# Fitting a helical minibinder to Syd

How can a small helical protein grip a surface where oily and polar groups lie side by side? Covering a hydrophobic side chain is usually favorable, but covering a polar one strips away water whose hydrogen bonds need replacing. Our target, the Syd protein from Paenibacillus, poses this problem to a 65-residue minibinder.

Target sequence: MIIRSMENYFDRYITTWKEFNGTLPQTSWLGEEGQRLYVGEKDKEGYISWLPTKKDDITSFHSIEQKFNIRFNESVEQYYNSYYFFQIAGWIKEYNINLNPVIPESEPETFLQRLSNYIEEHNGENNYIPMGIESNGLVVVLNNISGEVCLEDFEAGRFESLGLRLDELILNLSFGN

Starting binder: MSEERRRRLWLILQRLKQLKFQISDLRYEVKIKGDDDEAYDFLSKMYSKVQELIEFVEEEMAEDS

Every structure and binding verdict here comes from computation, not experiment. Each step mutates the baseline, meaning the best binder so far, and its mutations carry forward only if they improve the prediction.

## Along the binder's two helices

Step 1 makes K20->H in the first helix, where binder K20 rests against target S135. Does the variant hold the target as well as before?

Result: No, it is predicted to hold less well. H20 only grazes S135, binder S24 loses its hydrogen bond to that residue's backbone, and binder R7 and F21 lose contact with target N21 and A89, respectively. A short, rigid ring may be unable to follow the surface as lysine does.

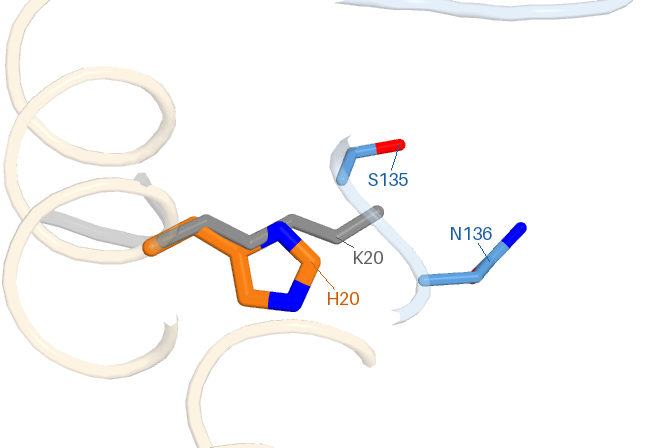
K20->H beside target S135 and N136, with the old side chain gray, the new one orange and target residues blue. Throughout, dashed lines are the polar contacts of just the one model drawn; the discussion ignores those that don't recur across predictions.

Step 2 pairs Q14->N with Y40->F. Binder Q14 lies against target W17, while Y40, on the second helix, hydrogen-bonds to target E155. Is there any binding benefit?

Result: No predicted benefit, and no harm. N14 still reaches W17, but F40, lacking the hydroxyl, only brushes E155. New hydrogen bonds, from binder K17 to the target N177 backbone and binder Q18 to target Q87, bring no net gain.

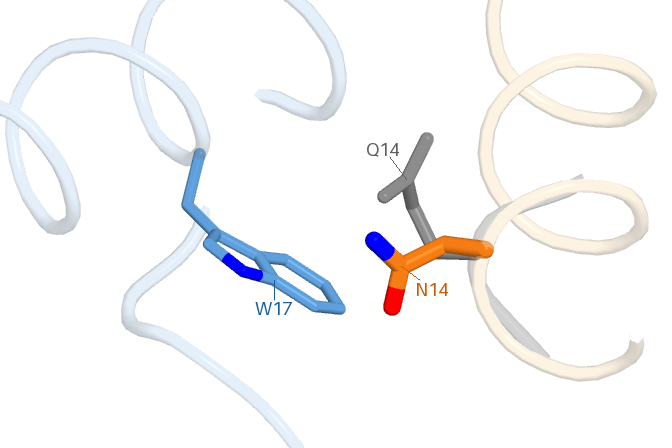
Q14->N beside target W17.

Step 3 combines W10->E and L11->G. Both original residues lean on target W17, and binder W10 also covers target F20 and N21. Does the binder become less sticky?

Result: Yes, it is predicted to be far less sticky. No reliable bound arrangement emerges. Stripping hydrophobic cover from an aromatic patch is probably costly, and glycine may also loosen the helix, but the two mutations cannot be judged separately.

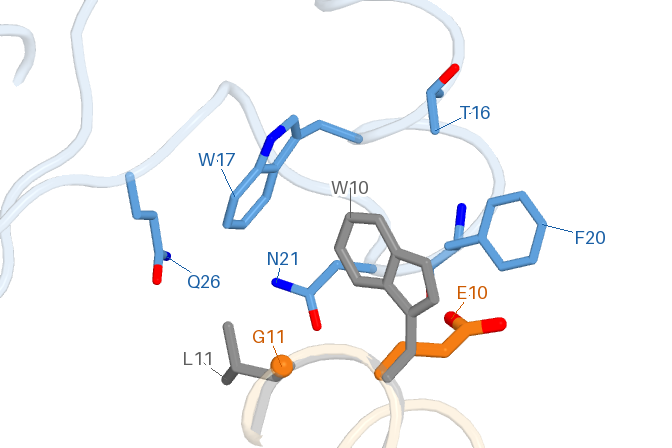
W10->E and L11->G laid onto the earlier design's pose, near target W17, F20 and N21.

Step 4 takes Y40->F alone, removing the hydroxyl from the tyrosine that bonds to target E155. Does this strengthen binding?

Result: No, computed binding stays about the same. F40 makes only glancing contact with E155. The hydrogen bond seems worth little, perhaps because water serves the glutamate equally well.

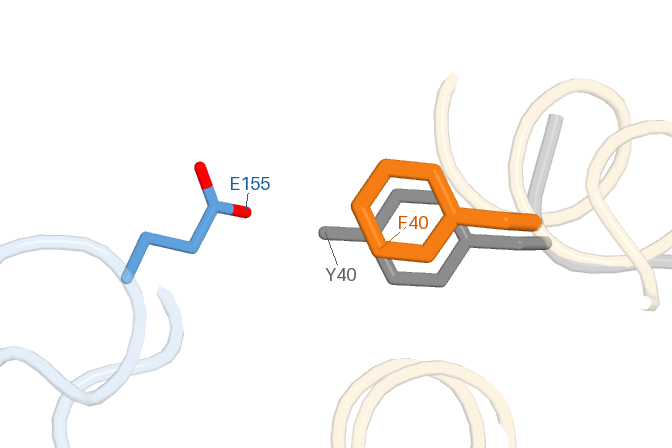
Y40->F beside target E155.

Step 5 introduces R7->Y and Q18->W. Binder R7 sits against target N21, and binder Q18 skims target T27, Y47 and Q87. Is binding weaker or stronger?

Result: Much weaker, by prediction. The binder cannot be placed with confidence, so no contacts explain the loss. One or both rings may be too bulky for the available space.

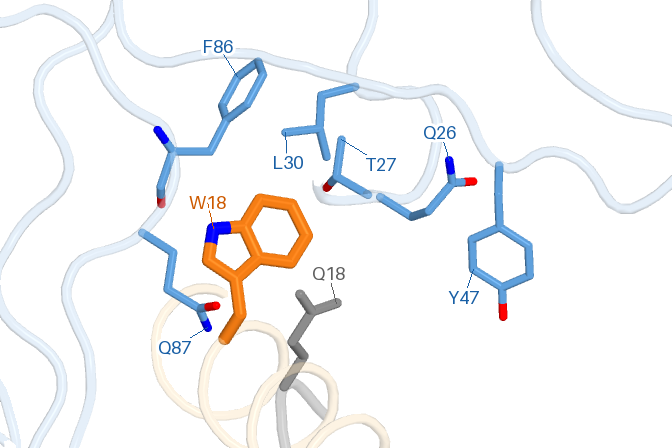
Q18->W among target T27, Y47, F86 and Q87.

## Around target I133, S135 and E155

Step 6 makes S24->W and Y40->H, still in the starting design. Binder S24 hydrogen-bonds to the target S135 backbone, and binder Y40 to target E155. Does the variant bind better or worse than the baseline?

Result: Far worse in the model. W24 presses on target I133 and G137, and H40 finds no steady partner. The binder shifts, its F21 leaving target A89, N96 and I97 for I133. Tryptophan may wedge the helix out of place, though histidine could share the blame.

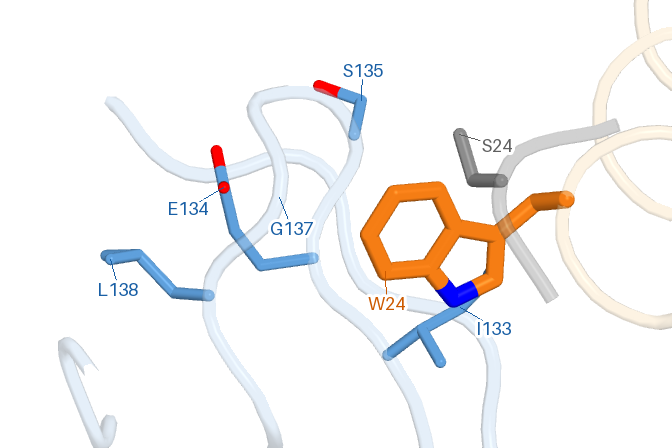
S24->W near target I133, S135 and G137.

Step 7 gives up the same hydrogen bonds to target S135 and E155 through S24->A and Y40->F. Does this variant hold on as well as before?

Result: Yes, and it is predicted to hold even better. A24 lightly touches target I133, E134 and S135, while F40 brushes E155. Since Y40->F alone is neutral, alanine probably supplies the gain, at least alongside F40. It favors a helix and has no hydroxyl to dehydrate. Both mutations enter the baseline.

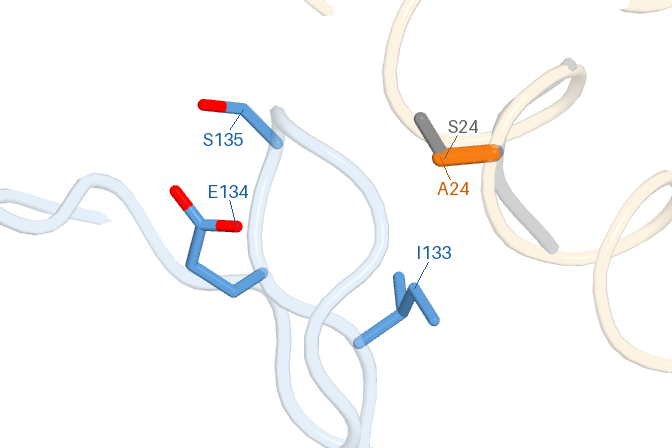
S24->A near target I133, E134 and S135.

Step 8 makes K31->R, where binder K31 lies against target F154. Does binding benefit?

Result: Neither benefit nor harm is predicted. R31 keeps the F154 contact and adds a salt bridge to target E155. The attraction may only repay the cost of drawing both charges away from water.

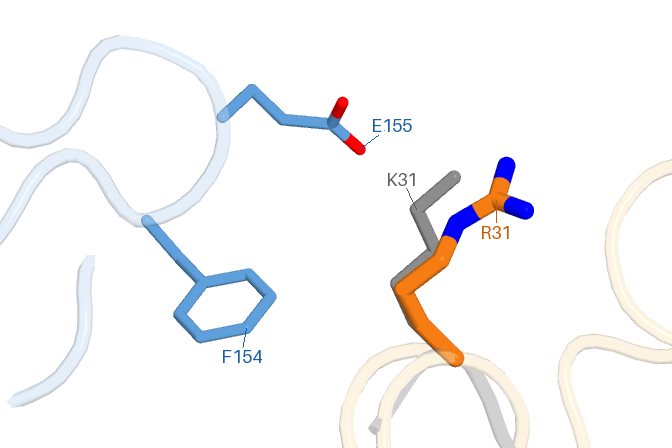
K31->R beside target F154 and E155.

## Both ends of the first helix

Step 9 pairs R7->Q with D25->E. In this baseline, binder R7 touches target N21 and hydrogen-bonds to its backbone, while binder D25 rests on target I133. Is the variant less sticky?

Result: No, it is predicted to be about equally sticky. Q7 only skims target F20 and N21, and E25 grazes target R114 and I133. Binder K31 regains a contact with target E155. Neither loosened contact appears essential.

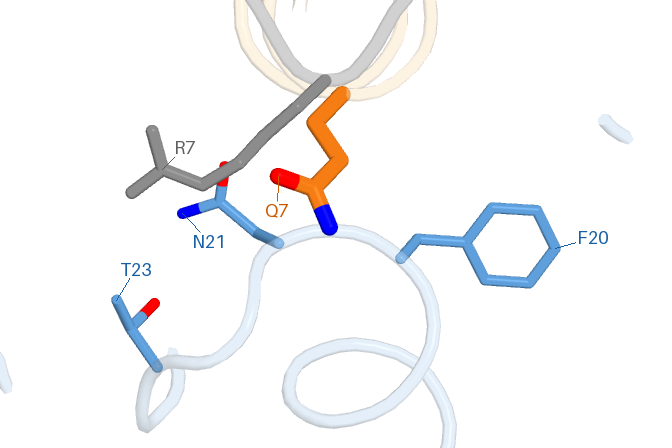
R7->Q near target F20, N21 and T23.

Step 10 combines R15->D and Y28->I. Binder R15 forms a salt bridge with target E45 and lies against target Y47, while binder Y28 covers target V139 and F154. Do these mutations strengthen binding?

Result: No, modelled binding weakens. D15 hydrogen-bonds to target S28 and Y47, but the salt bridge is gone, and I28 scarcely reaches V139 and F154. New contacts with target W29 do not compensate. Reversing a charge near E45, removing the ring, or both could explain the loss.

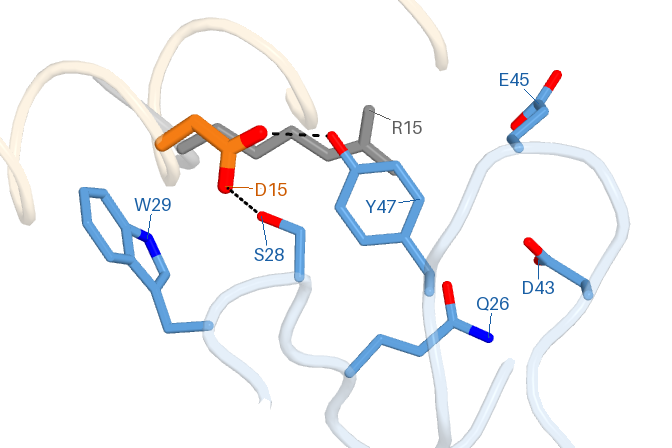
R15->D near target S28, W29, E45 and Y47.

Step 11 makes L11->M and I32->F. Binder L11 touches target W17, and binder I32 fits against target N117, E121 and F154. Weaker or stronger?

Result: Far weaker, according to the prediction. M11 still meets W17, and F32 keeps E121 and F154 while losing N117. Such modest contact changes do not explain so large a drop, and neither mutation is tested alone.

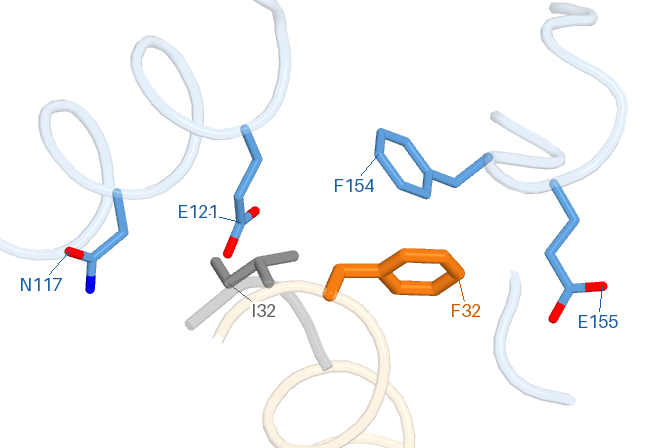
I32->F among target N117, E121 and F154.

## The target's N136 and F154 loops

Step 12 makes K31->Y, replacing the lysine that rests on target F154. Does this leave binding better or worse than the baseline?

Result: Better, as computed. Y31 keeps the F154 contact, binder F40 settles against target F154 and E155, and binder K20 hydrogen-bonds to target N136. Binder Y47 gives up its earlier hydrogen bonds to target S135 and N136. Gathering rings around F154 plausibly shields it better from water. Y31 joins the baseline.

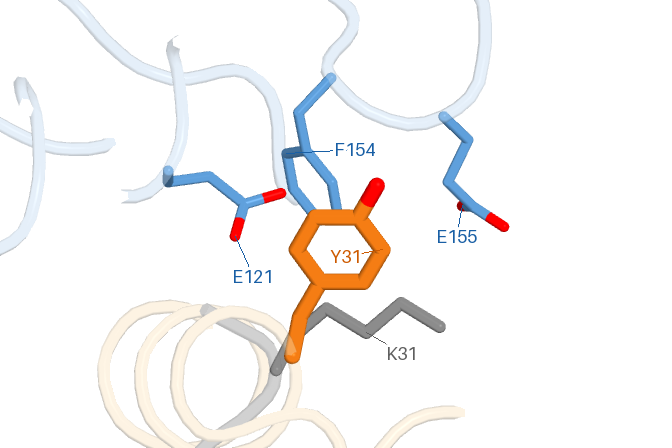
K31->Y beside target E121, F154 and E155.

Step 13 pairs K17->H with Y47->S. Binder K17 grazes target F175, while binder Y47 now lies against target N136 and bonds to its backbone. Does the variant hold on as well as before?

Result: Yes, and its predicted hold improves. H17 hydrogen-bonds to target N96, while S47 hardly reaches target S135. Binder F21 and A24 close onto target I133, and binder R8 forms a salt bridge with target E45. The new hydrogen bond, the reduced bulk, or both may seat the first helix better. Both mutations carry forward.

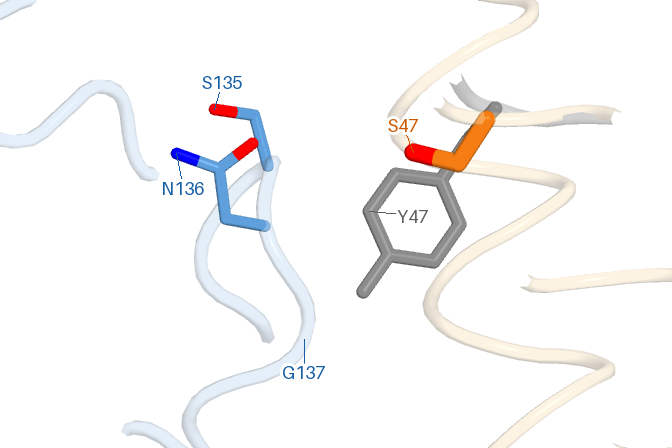
Y47->S in the binder, near target S135, N136 and G137.

## The edge at target F20 and N21

Step 14 makes R7->M, where binder R7 touches target N21. Is there any benefit to binding?

Result: None is predicted, nor any penalty. M7 lies against target F20 and N21, and binder L11 also reaches N21. Apparently neither the positive charge nor the extra hydrophobic contact matters much here.

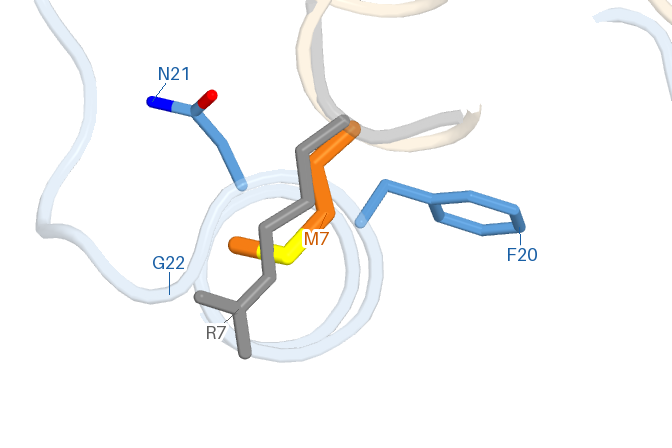
R7->M near target F20, N21 and G22.

Step 15 combines R7->I and D25->E, replacing residues that contact target N21 and I133, respectively. Does the binder lose stickiness?

Result: No, it is expected to be about as sticky. I7 keeps the N21 contact, E25 only brushes I133, and the salt bridge from binder R8 to target E45 disappears. That bridge seems dispensable, perhaps because binder R15 already pairs with E45.

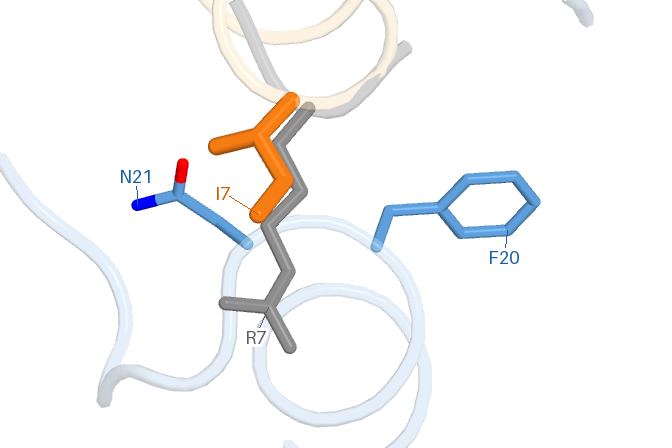
R7->I beside target F20 and N21.

## The middle of the first helix

Step 16 makes A24->Y and Y31->K. Binder A24 sits on target I133, and binder Y31 against target E121 and F154. Does the pair strengthen binding?

Result: No, predicted binding becomes much weaker. Y24 spreads across target I133, S135, N136 and G137, while K31 retains only F154. Undoing step 12 probably costs something, and a large ring at position 24 may crowd the target loop, echoing step 6. Touching more residues need not mean fitting better.

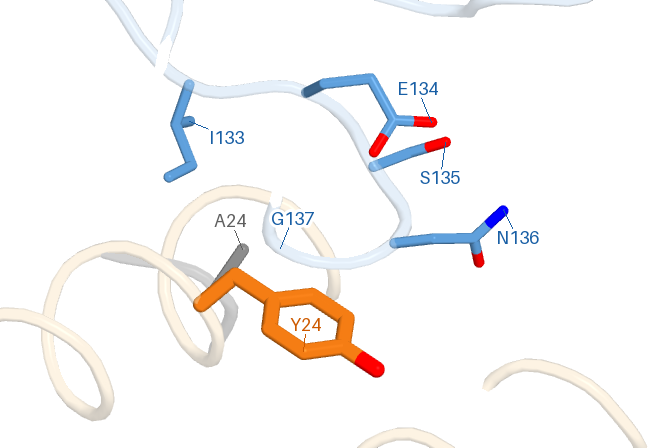
A24->Y near target I133, S135, N136 and G137.

Step 17 introduces Q18->P and F21->N. Binder Q18 has no steady partner, while binder F21 nestles among target A89, N96, I97, N98, I133 and S135. Is the grip weaker or stronger?

Result: Weaker, in the model. The new asparagine keeps only N98 and S135, P18 grazes target Q87, and binder H17 loses its bond to target N96. Removing the ring probably leaves this surface poorly covered, and proline may distort the helix. Either could contribute.

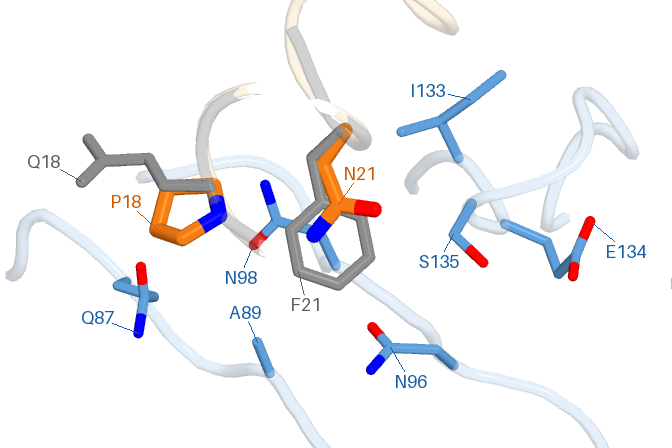
F21->N and Q18->P near target Q87, A89, N96, N98, I133 and S135.

## What Syd wants from a binder

The best design comes from step 13. It carries K17->H, S24->A, K31->Y, Y40->F and Y47->S, and is predicted to bind far better than the start, with a confidently modelled interface.

Final binder: MSEERRRRLWLILQRLHQLKFQIADLRYEVYIKGDDDEAFDFLSKMSSKVQELIEFVEEEMAEDS

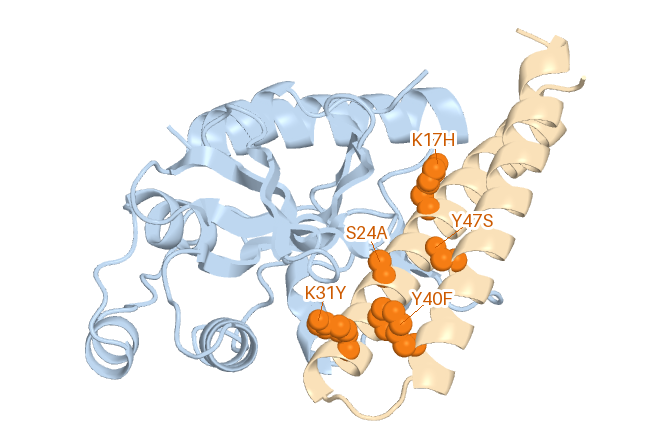
The whole final complex, with the target pale blue, the binder pale orange and side chains that differ from the start as orange spheres.

The predictions favor a first helix that lies close along the target. At its middle, they favor an aromatic ring at binder position 21, spanning the target strands, and a small alanine at 24 against target I133. Binder position 20 does better with lysine than histidine, and binder H17 and S47 help as a pair.

Toward the ends, the predictions favor covering the target's aromatic residues. Binder W10 and L11 meet target W17, while binder Y28, Y31 and F40 surround target F154, with binder I32 alongside. Binder R15 supplies a positive charge for target E45. Of these, only Y31 shows a benefit in isolation, so the case for the others rests on contacts and paired mutations.

Binder position 7 tolerates glutamine, methionine and isoleucine, and polar bonds to target E155 make little predicted difference. The changes to avoid, all inferred from paired mutations, are large rings at binder position 24, loss of the rings at 10, 21 or 28, a negative charge at 15, and glycine or proline within the first helix. The predictions also strongly disfavor R7->Y with Q18->W, and L11->M with I32->F.